Substitutions in an antibody Fv against HigA

The binder covered a mixed surface of the killer suppression protein HigA from Pseudomonas. It included a helical face bearing both basic and acidic side chains, a winding stretch where aspartates gave way to hydrophobic residues, and a short strand with its following loop.

Target sequence: MSLDISYSDKKLRNICEKESVAKRHFPLAVVRTLHRRIDDICAADDLFDLPVTLDFLSRIPPGSFSIALSEGYSALFCAVDQKMPTDVHGNVNWQMVRRIKLVEISRDA

Starting Fv: VH: EVQLVESGGGLVQPGGSLRLSCAASGFTFSIGLMHWVRQAPGKGLEWVASIVTKRGRTYYADSVKGRFTISADTSKNTAYLQMNSLRAEDTAVYYCARGLGLPSQRFFLYWGQGTLVTVSS VL: DIQMTQSPSSLSASVGDRVTITCRASQSISNNLAWYQQKPGKAPKLLIYSASNLQSGVPSRFSGSRSGTDFTLTISSLQPEDFATYYCQQVFDIPLTFGQGTKVEIK

Backbone model:
Amino acid sequence: MSLDISYSDKKLRNICEKESVAKRHFPLAVVRTLHRRIDDICAADDLFDLPVTLDFLSRIPPGSFSIALSEGYSALFCAVDQKMPTDVHGNVNWQMVRRIKLVEISRDA
Amino acid sequence: EVQLVESGGGLVQPGGSLRLSCAASGFTFSIGLMHWVRQAPGKGLEWVASIVTKRGRTYYADSVKGRFTISADTSKNTAYLQMNSLRAEDTAVYYCARGLGLPSQRFFLYWGQGTLVTVSS
Amino acid sequence: DIQMTQSPSSLSASVGDRVTITCRASQSISNNLAWYQQKPGKAPKLLIYSASNLQSGVPSRFSGSRSGTDFTLTISSLQPEDFATYYCQQVFDIPLTFGQGTKVEIK
């Protein structure tokens, strides 16, 4: 029913789960925003329930989006549903996505 | 056709209470968020509160935290704003608003007509 | 909180003029900015979303752009129906904040 979030590696998981770990890698404002985003995702049934704007990426592979963090940082996710939900035109049906993976946290150029 | 209709505005004394309603139609109410935005006479727009209509997670502006409560009833396709301990600076036209589609989720595509709340002795 | 500083507060212009309104964010918000038009006694109308994308049904004389934390709404050739107040809004983070508005008046 709710969104299921996973992480590309243990370091990313620890950053998202532990403020003390996250503060070693990112400024405090970025850490607070990241954890607010994760909290919102954990309380959501789907991507439409999130209170912030998502940036859906049209690059390959399909199913990627980013969420802006503070100070020019962003969090990159991809959909990892067993079968990618698509609409009648073959585009990702984002409303039906239930499993996402945090791939990286990076600073915009 | 998407429609949002506010009701419940009126004249109220400082310290009083008022409940606003936003009746919604033309979209799936239980998907996404509903928002309240206010505008004091002759002034700009101020975001007040938002609710995830299905799960009920809420967000408030600091100016109204502890005094206002946003809620939603998905069986009636209606969002509410309960306003308590009203102050003169709460005088405004209150709009409900909503985005549609993921890119416009907080980009307020649909707005109601607004309902006037006047807080005055 | 993210403050949006909009300029000018008001301007006077003639039909056919090119009009430029700017909005500056107090921190990076990426492209998470909207522009709204509001006429007296009416609700705001979404013009531009995601900084530069024209909302369906909005005339092509409206455009939006971003440079860093500076955002610009441009009306390439002002029409009589464009005399209104314009607001920017950041949608990057809660609280969602608006600029103070720019009133465009007929000269």

Numbering runs sequentially along each chain, not by an antibody scheme. All structures and effects came from comparing computed models of the interface, and none was measured. Each trial altered the best design so far, called the parent.

Trial 1. Heavy-chain R55N, in CDR-H2, was predicted to worsen binding. The arginine had lain against target D45 and formed a salt bridge with it. Asparagine is shorter and neutral, so losing that charge pair may have mattered in this parent, but the variant could not be placed reliably enough to tell. The starting design remained the parent.

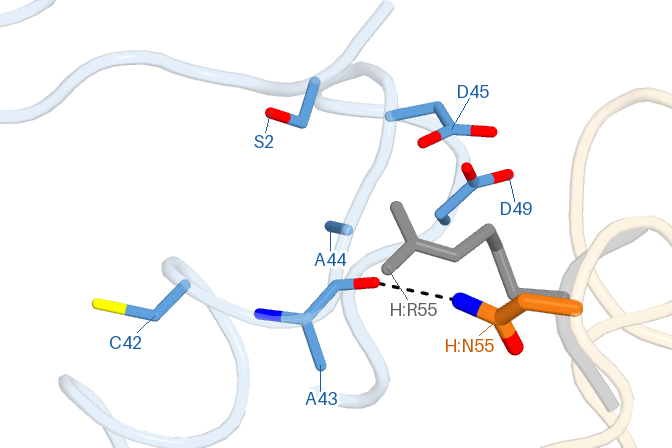
Heavy-chain R55N near target A43, A44, D45 and D49, with the old side chain gray, the new one orange and target residues blue. These views use one predicted model apiece and draw its polar contacts as dashes; only those that persist from model to model count as bonds in the text.

Trial 2. Heavy-chain L102T, in CDR-H3, strengthened predicted binding. Leucine had reached into a hydrophobic patch of target L47, F48, F56 and W94, whereas threonine touched only F48. However, neighboring heavy-chain P103 now settled against target F48 and L54, suggesting that the smaller residue let the loop sit differently. Elsewhere, heavy-chain K54 switched its salt bridge from target D45 to D46, heavy-chain L33 left target D49, and heavy-chain Q105 lost its hydrogen bond to the target F48 backbone. L102T was carried forward.

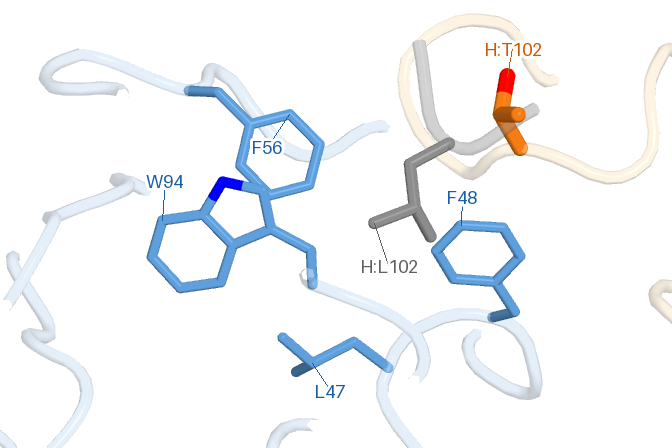
Heavy-chain L102T with target L47, F48, F56 and W94.

Trial 3. With light-chain D93Q, in CDR-L3, modelled binding deteriorated sharply. The aspartate had formed salt bridges with R36 and R37 on the target helix. Glutamine can hydrogen-bond but cannot offset their positive charge, which was the likely problem. No dependable model of the complex emerged, and the parent was kept.

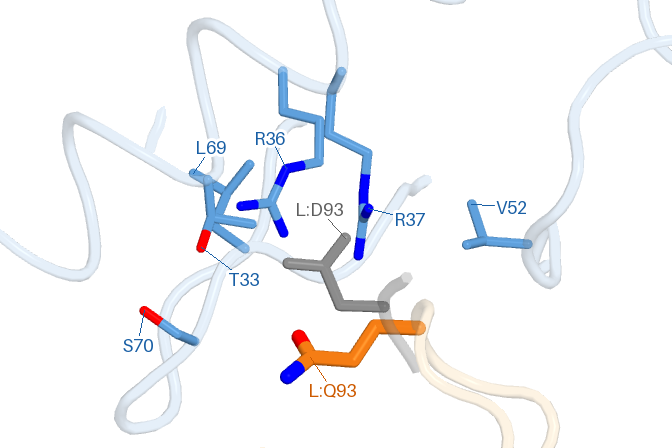
Light-chain D93Q with target T33, R36, R37 and nearby residues.

Trial 4. For the heavy-chain Y59F variant, in CDR-H2, the expected strength of binding grew. Tyrosine had rested on target P51 and hydrogen-bonded to target D40. Phenylalanine gave up that bond but kept the ring against the proline, while heavy-chain R57, the salt-bridge partner of D40, now packed against the aspartate too. The hydroxyl was apparently dispensable, perhaps because the arginine already served that carboxylate. Y59F joined L102T in the parent.

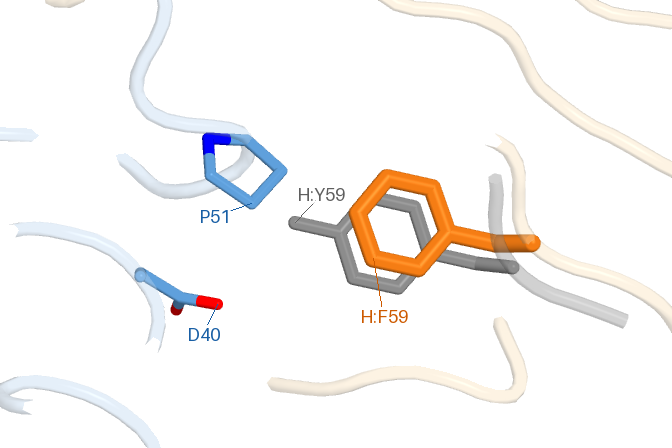
Heavy-chain Y59F with target D40 and P51.

Trial 5. Heavy-chain R106Q, in CDR-H3, was predicted to make binding much worse. In this parent, the arginine lay along target P51 and V52 and hydrogen-bonded to the backbone of target F48 and L50. Glutamine, with less reach and fewer donors, probably could not do the same, although its own contacts were left uncertain. The substitution was dropped.

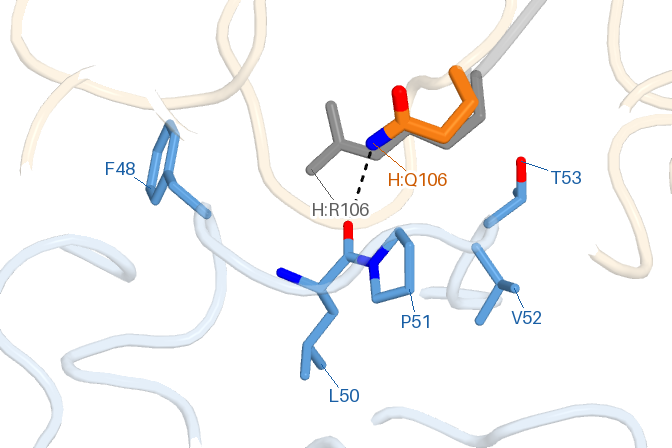
Heavy-chain R106Q with target F48, L50, P51, V52 and T53.

Trial 6. Light-chain F92L, in CDR-L3, greatly weakened computed binding. The phenylalanine ring had packed against T33 on the target helix and A68 and L69 on the strand, while its backbone hydrogen-bonded to target R37. Leucine is also hydrophobic, but may have been too small to span those elements. The model settled on no trustworthy arrangement, and the parent stood.

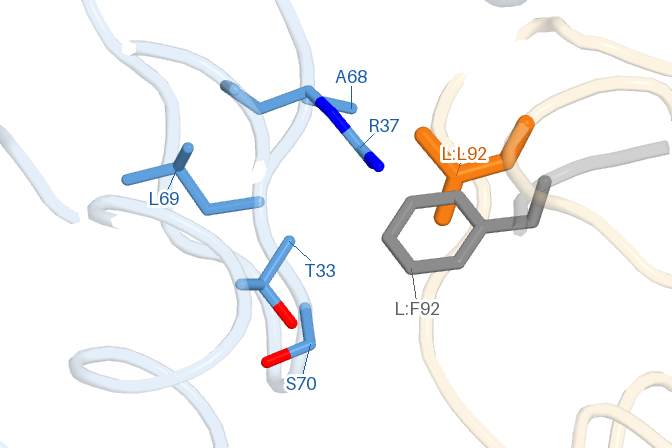
Light-chain F92L with target T33, R37, A68, L69 and S70.

Trial 7. With heavy-chain R55N, now on the parent carrying L102T and Y59F, predicted binding improved. Here the arginine had hydrogen-bonded to the backbone of target A43, besides packing and pairing with target D45. Asparagine kept the backbone bond and let D45 go. The contacts did not explain the gain, but the contrast with trial 1 showed that the same substitution could fare differently once other positions had changed. R55N was carried forward.

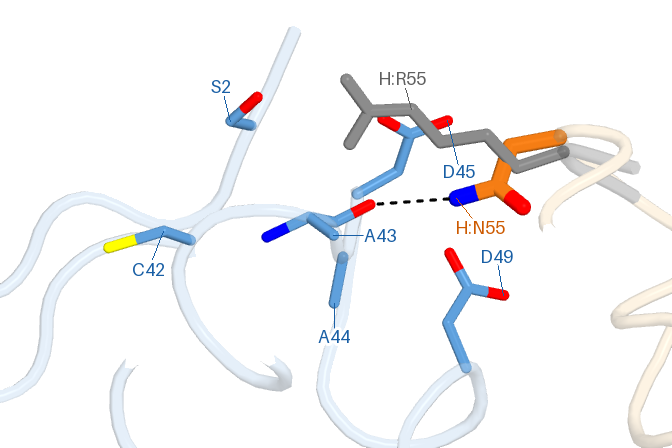
Heavy-chain R55N with target A43, A44, D45 and D49.

Trial 8. For the heavy-chain Q105L variant, in CDR-H3, modelled binding strength fell steeply. The glutamine had only grazed target T53, and the leucine variant gave no reliable structure, so the contacts offered little explanation. An effect on the shape or solvation of the loop was possible. The parent was retained.

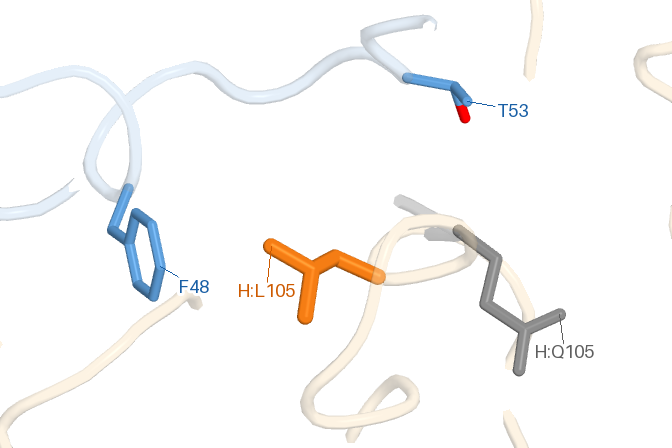
Heavy-chain Q105L laid onto the parent's pose, with target F48 and T53.

Trial 9. Heavy-chain R106I was expected to worsen binding considerably. Isoleucine preserved the packing on target P51 and V52 but could not hydrogen-bond to the backbone of target F48 and L50. Heavy-chain K54 also lost a salt bridge with target D49 and came near the like charge of target R98, while heavy-chain P103 slipped off target F48. Packing alone seemed insufficient at this position, and the arginine stayed.

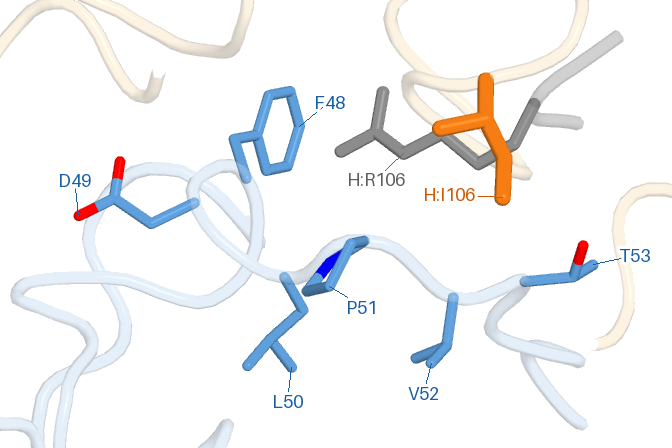
Heavy-chain R106I with target residues F48 through T53.

Trial 10. Heavy-chain N55D weakened predicted binding severely. The asparagine had hydrogen-bonded to the target A43 backbone, as arginine had before it. Aspartate is similar in size but has no side-chain donor, and it would bring negative charge close to target D45 and D49. Either could have explained the loss, though the variant's position on the target was unresolved. The parent was unchanged.

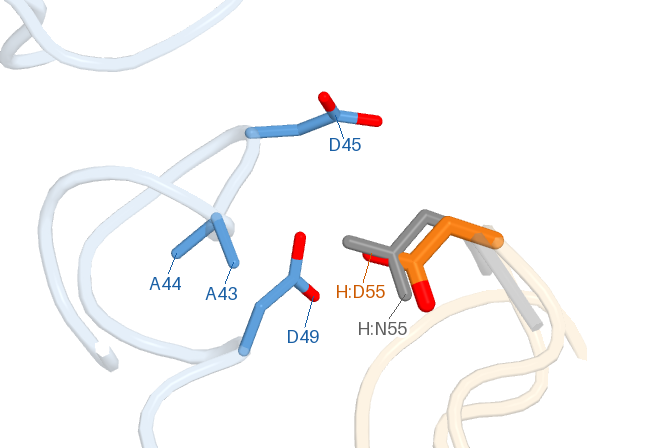
Heavy-chain N55D with target A43, A44, D45 and D49.

Trial 11. With light-chain S28R, in CDR-L1, computed binding deteriorated. Serine had just brushed target S70, E71 and G72 at the edge of the site. Arginine packed against E71 but formed no salt bridge, so it may have paid for ordering a long side chain without the benefit of a charge pair. It was not adopted.

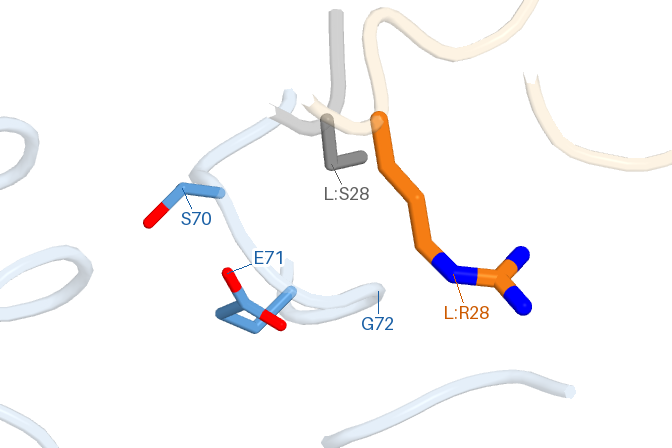
Light-chain S28R with target S70, E71 and G72.

Trial 12. For the heavy-chain P103F variant, in CDR-H3, expected binding strength shrank drastically. Proline had nestled against target F48, L54 and F56, with a main-chain hydrogen bond to L54. Phenylalanine would add bulk and remove proline's restraint on the backbone, either of which might have spoiled that fit. The complex could not be modelled with confidence, and the proline stayed.

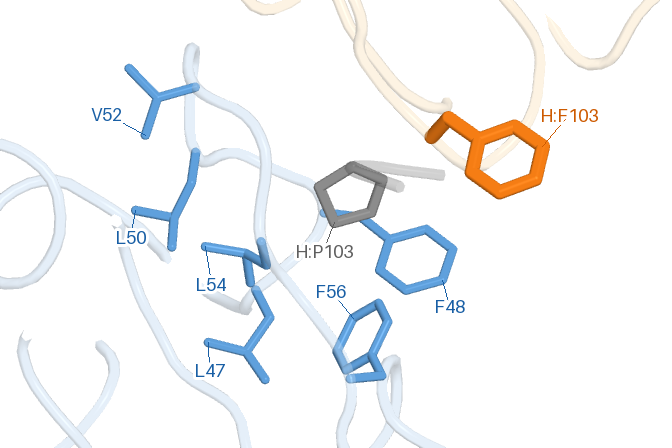
Heavy-chain P103F laid onto the parent's pose, with target F48, L54, F56 and nearby residues.

Trial 13. Heavy-chain T102F was predicted to make binding far worse. Where threonine had touched only target F48, phenylalanine also reached target L47, L54, F56 and W94. Yet heavy-chain P103 lost its packing on F48 and its main-chain bond to L54. Heavy-chain Q105 and R106 reverted to backbone hydrogen bonds seen in the starting design, with R106 giving up the one to target F48. As with the original leucine, filling the patch from position 102 appeared to displace the rest of the loop. Threonine was kept.

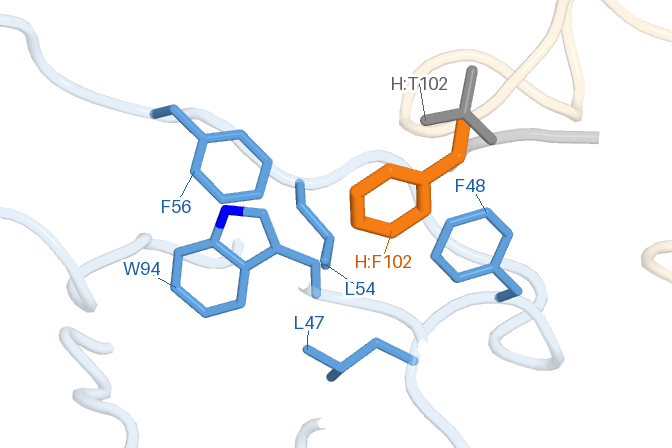
Heavy-chain T102F with target L47, F48, L54, F56 and W94.

Trial 14. Heavy-chain V52H, in CDR-H2, substantially weakened modelled binding. Valine had packed against target D49. Histidine might in principle hydrogen-bond to an aspartate, but its larger ring may not have fitted here. With no credible structure for the variant, that remained a guess, and the parent stood.

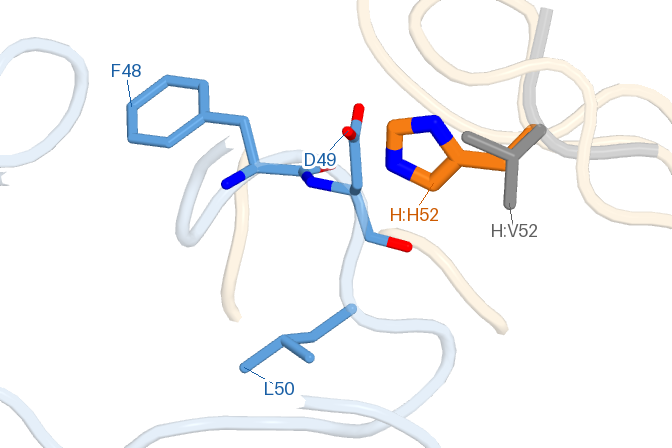
Heavy-chain V52H laid onto the parent's pose, with target F48, D49 and L50.

Trial 15. With heavy-chain R106L, predicted binding deteriorated markedly. Like isoleucine, leucine held the packing on target P51 and V52 but lacked arginine's bonds to the backbone of target F48 and L50. Heavy-chain K54 again lost its salt bridge with target D49 and approached target R98, and a new contact between heavy-chain F107 and target T53 did not compensate. Together with glutamine and isoleucine, this suggested that the position needed both arginine's length and its donors. The parent was kept.

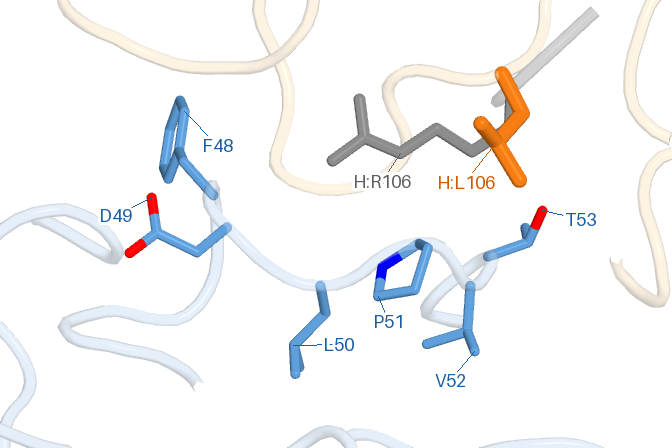
Heavy-chain R106L with target residues F48 through T53.

The best design was the one from trial 7, carrying heavy-chain R55N/Y59F/L102T. Its interface was modelled with confidence, and it was predicted to bind far better than the start.

Final Fv: VH: EVQLVESGGGLVQPGGSLRLSCAASGFTFSIGLMHWVRQAPGKGLEWVASIVTKNGRTFYADSVKGRFTISADTSKNTAYLQMNSLRAEDTAVYYCARGLGTPSQRFFLYWGQGTLVTVSS VL: DIQMTQSPSSLSASVGDRVTITCRASQSISNNLAWYQQKPGKAPKLLIYSASNLQSGVPSRFSGSRSGTDFTLTISSLQPEDFATYYCQQVFDIPLTFGQGTKVEIK

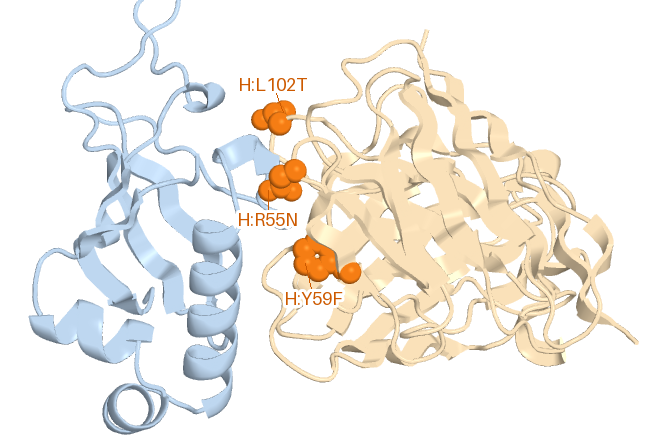
The final complex, with the target pale blue, the binder pale orange and the side chains that differ from the start as orange spheres.

On this target, the predictions favored a CDR-H3 fitted closely to the stretch from F48 to F56. That meant a small residue at heavy-chain 102, proline at 103 against the hydrophobic patch, and arginine at 106 bonding to the target backbone. In the light chain, they favored an aromatic ring at 92 between the target's helix and strand, and an acid at 93 facing target R36 and R37.

On the target's acidic side, the best model paired heavy-chain K54 with D46 and D49, and heavy-chain R57 with D40. The preferred heavy-chain residues nearby were a compact valine at 52, phenylalanine at 59 over target P51 and, once the other changes were present, asparagine at 55. The predictions argued against bulk at heavy-chain 52, 102 or 103, negative charge at 55, and shorter neutral side chains at 106. They also disfavored leucine at heavy-chain 105 and arginine at light-chain 28, although the original residues there scarcely met the target.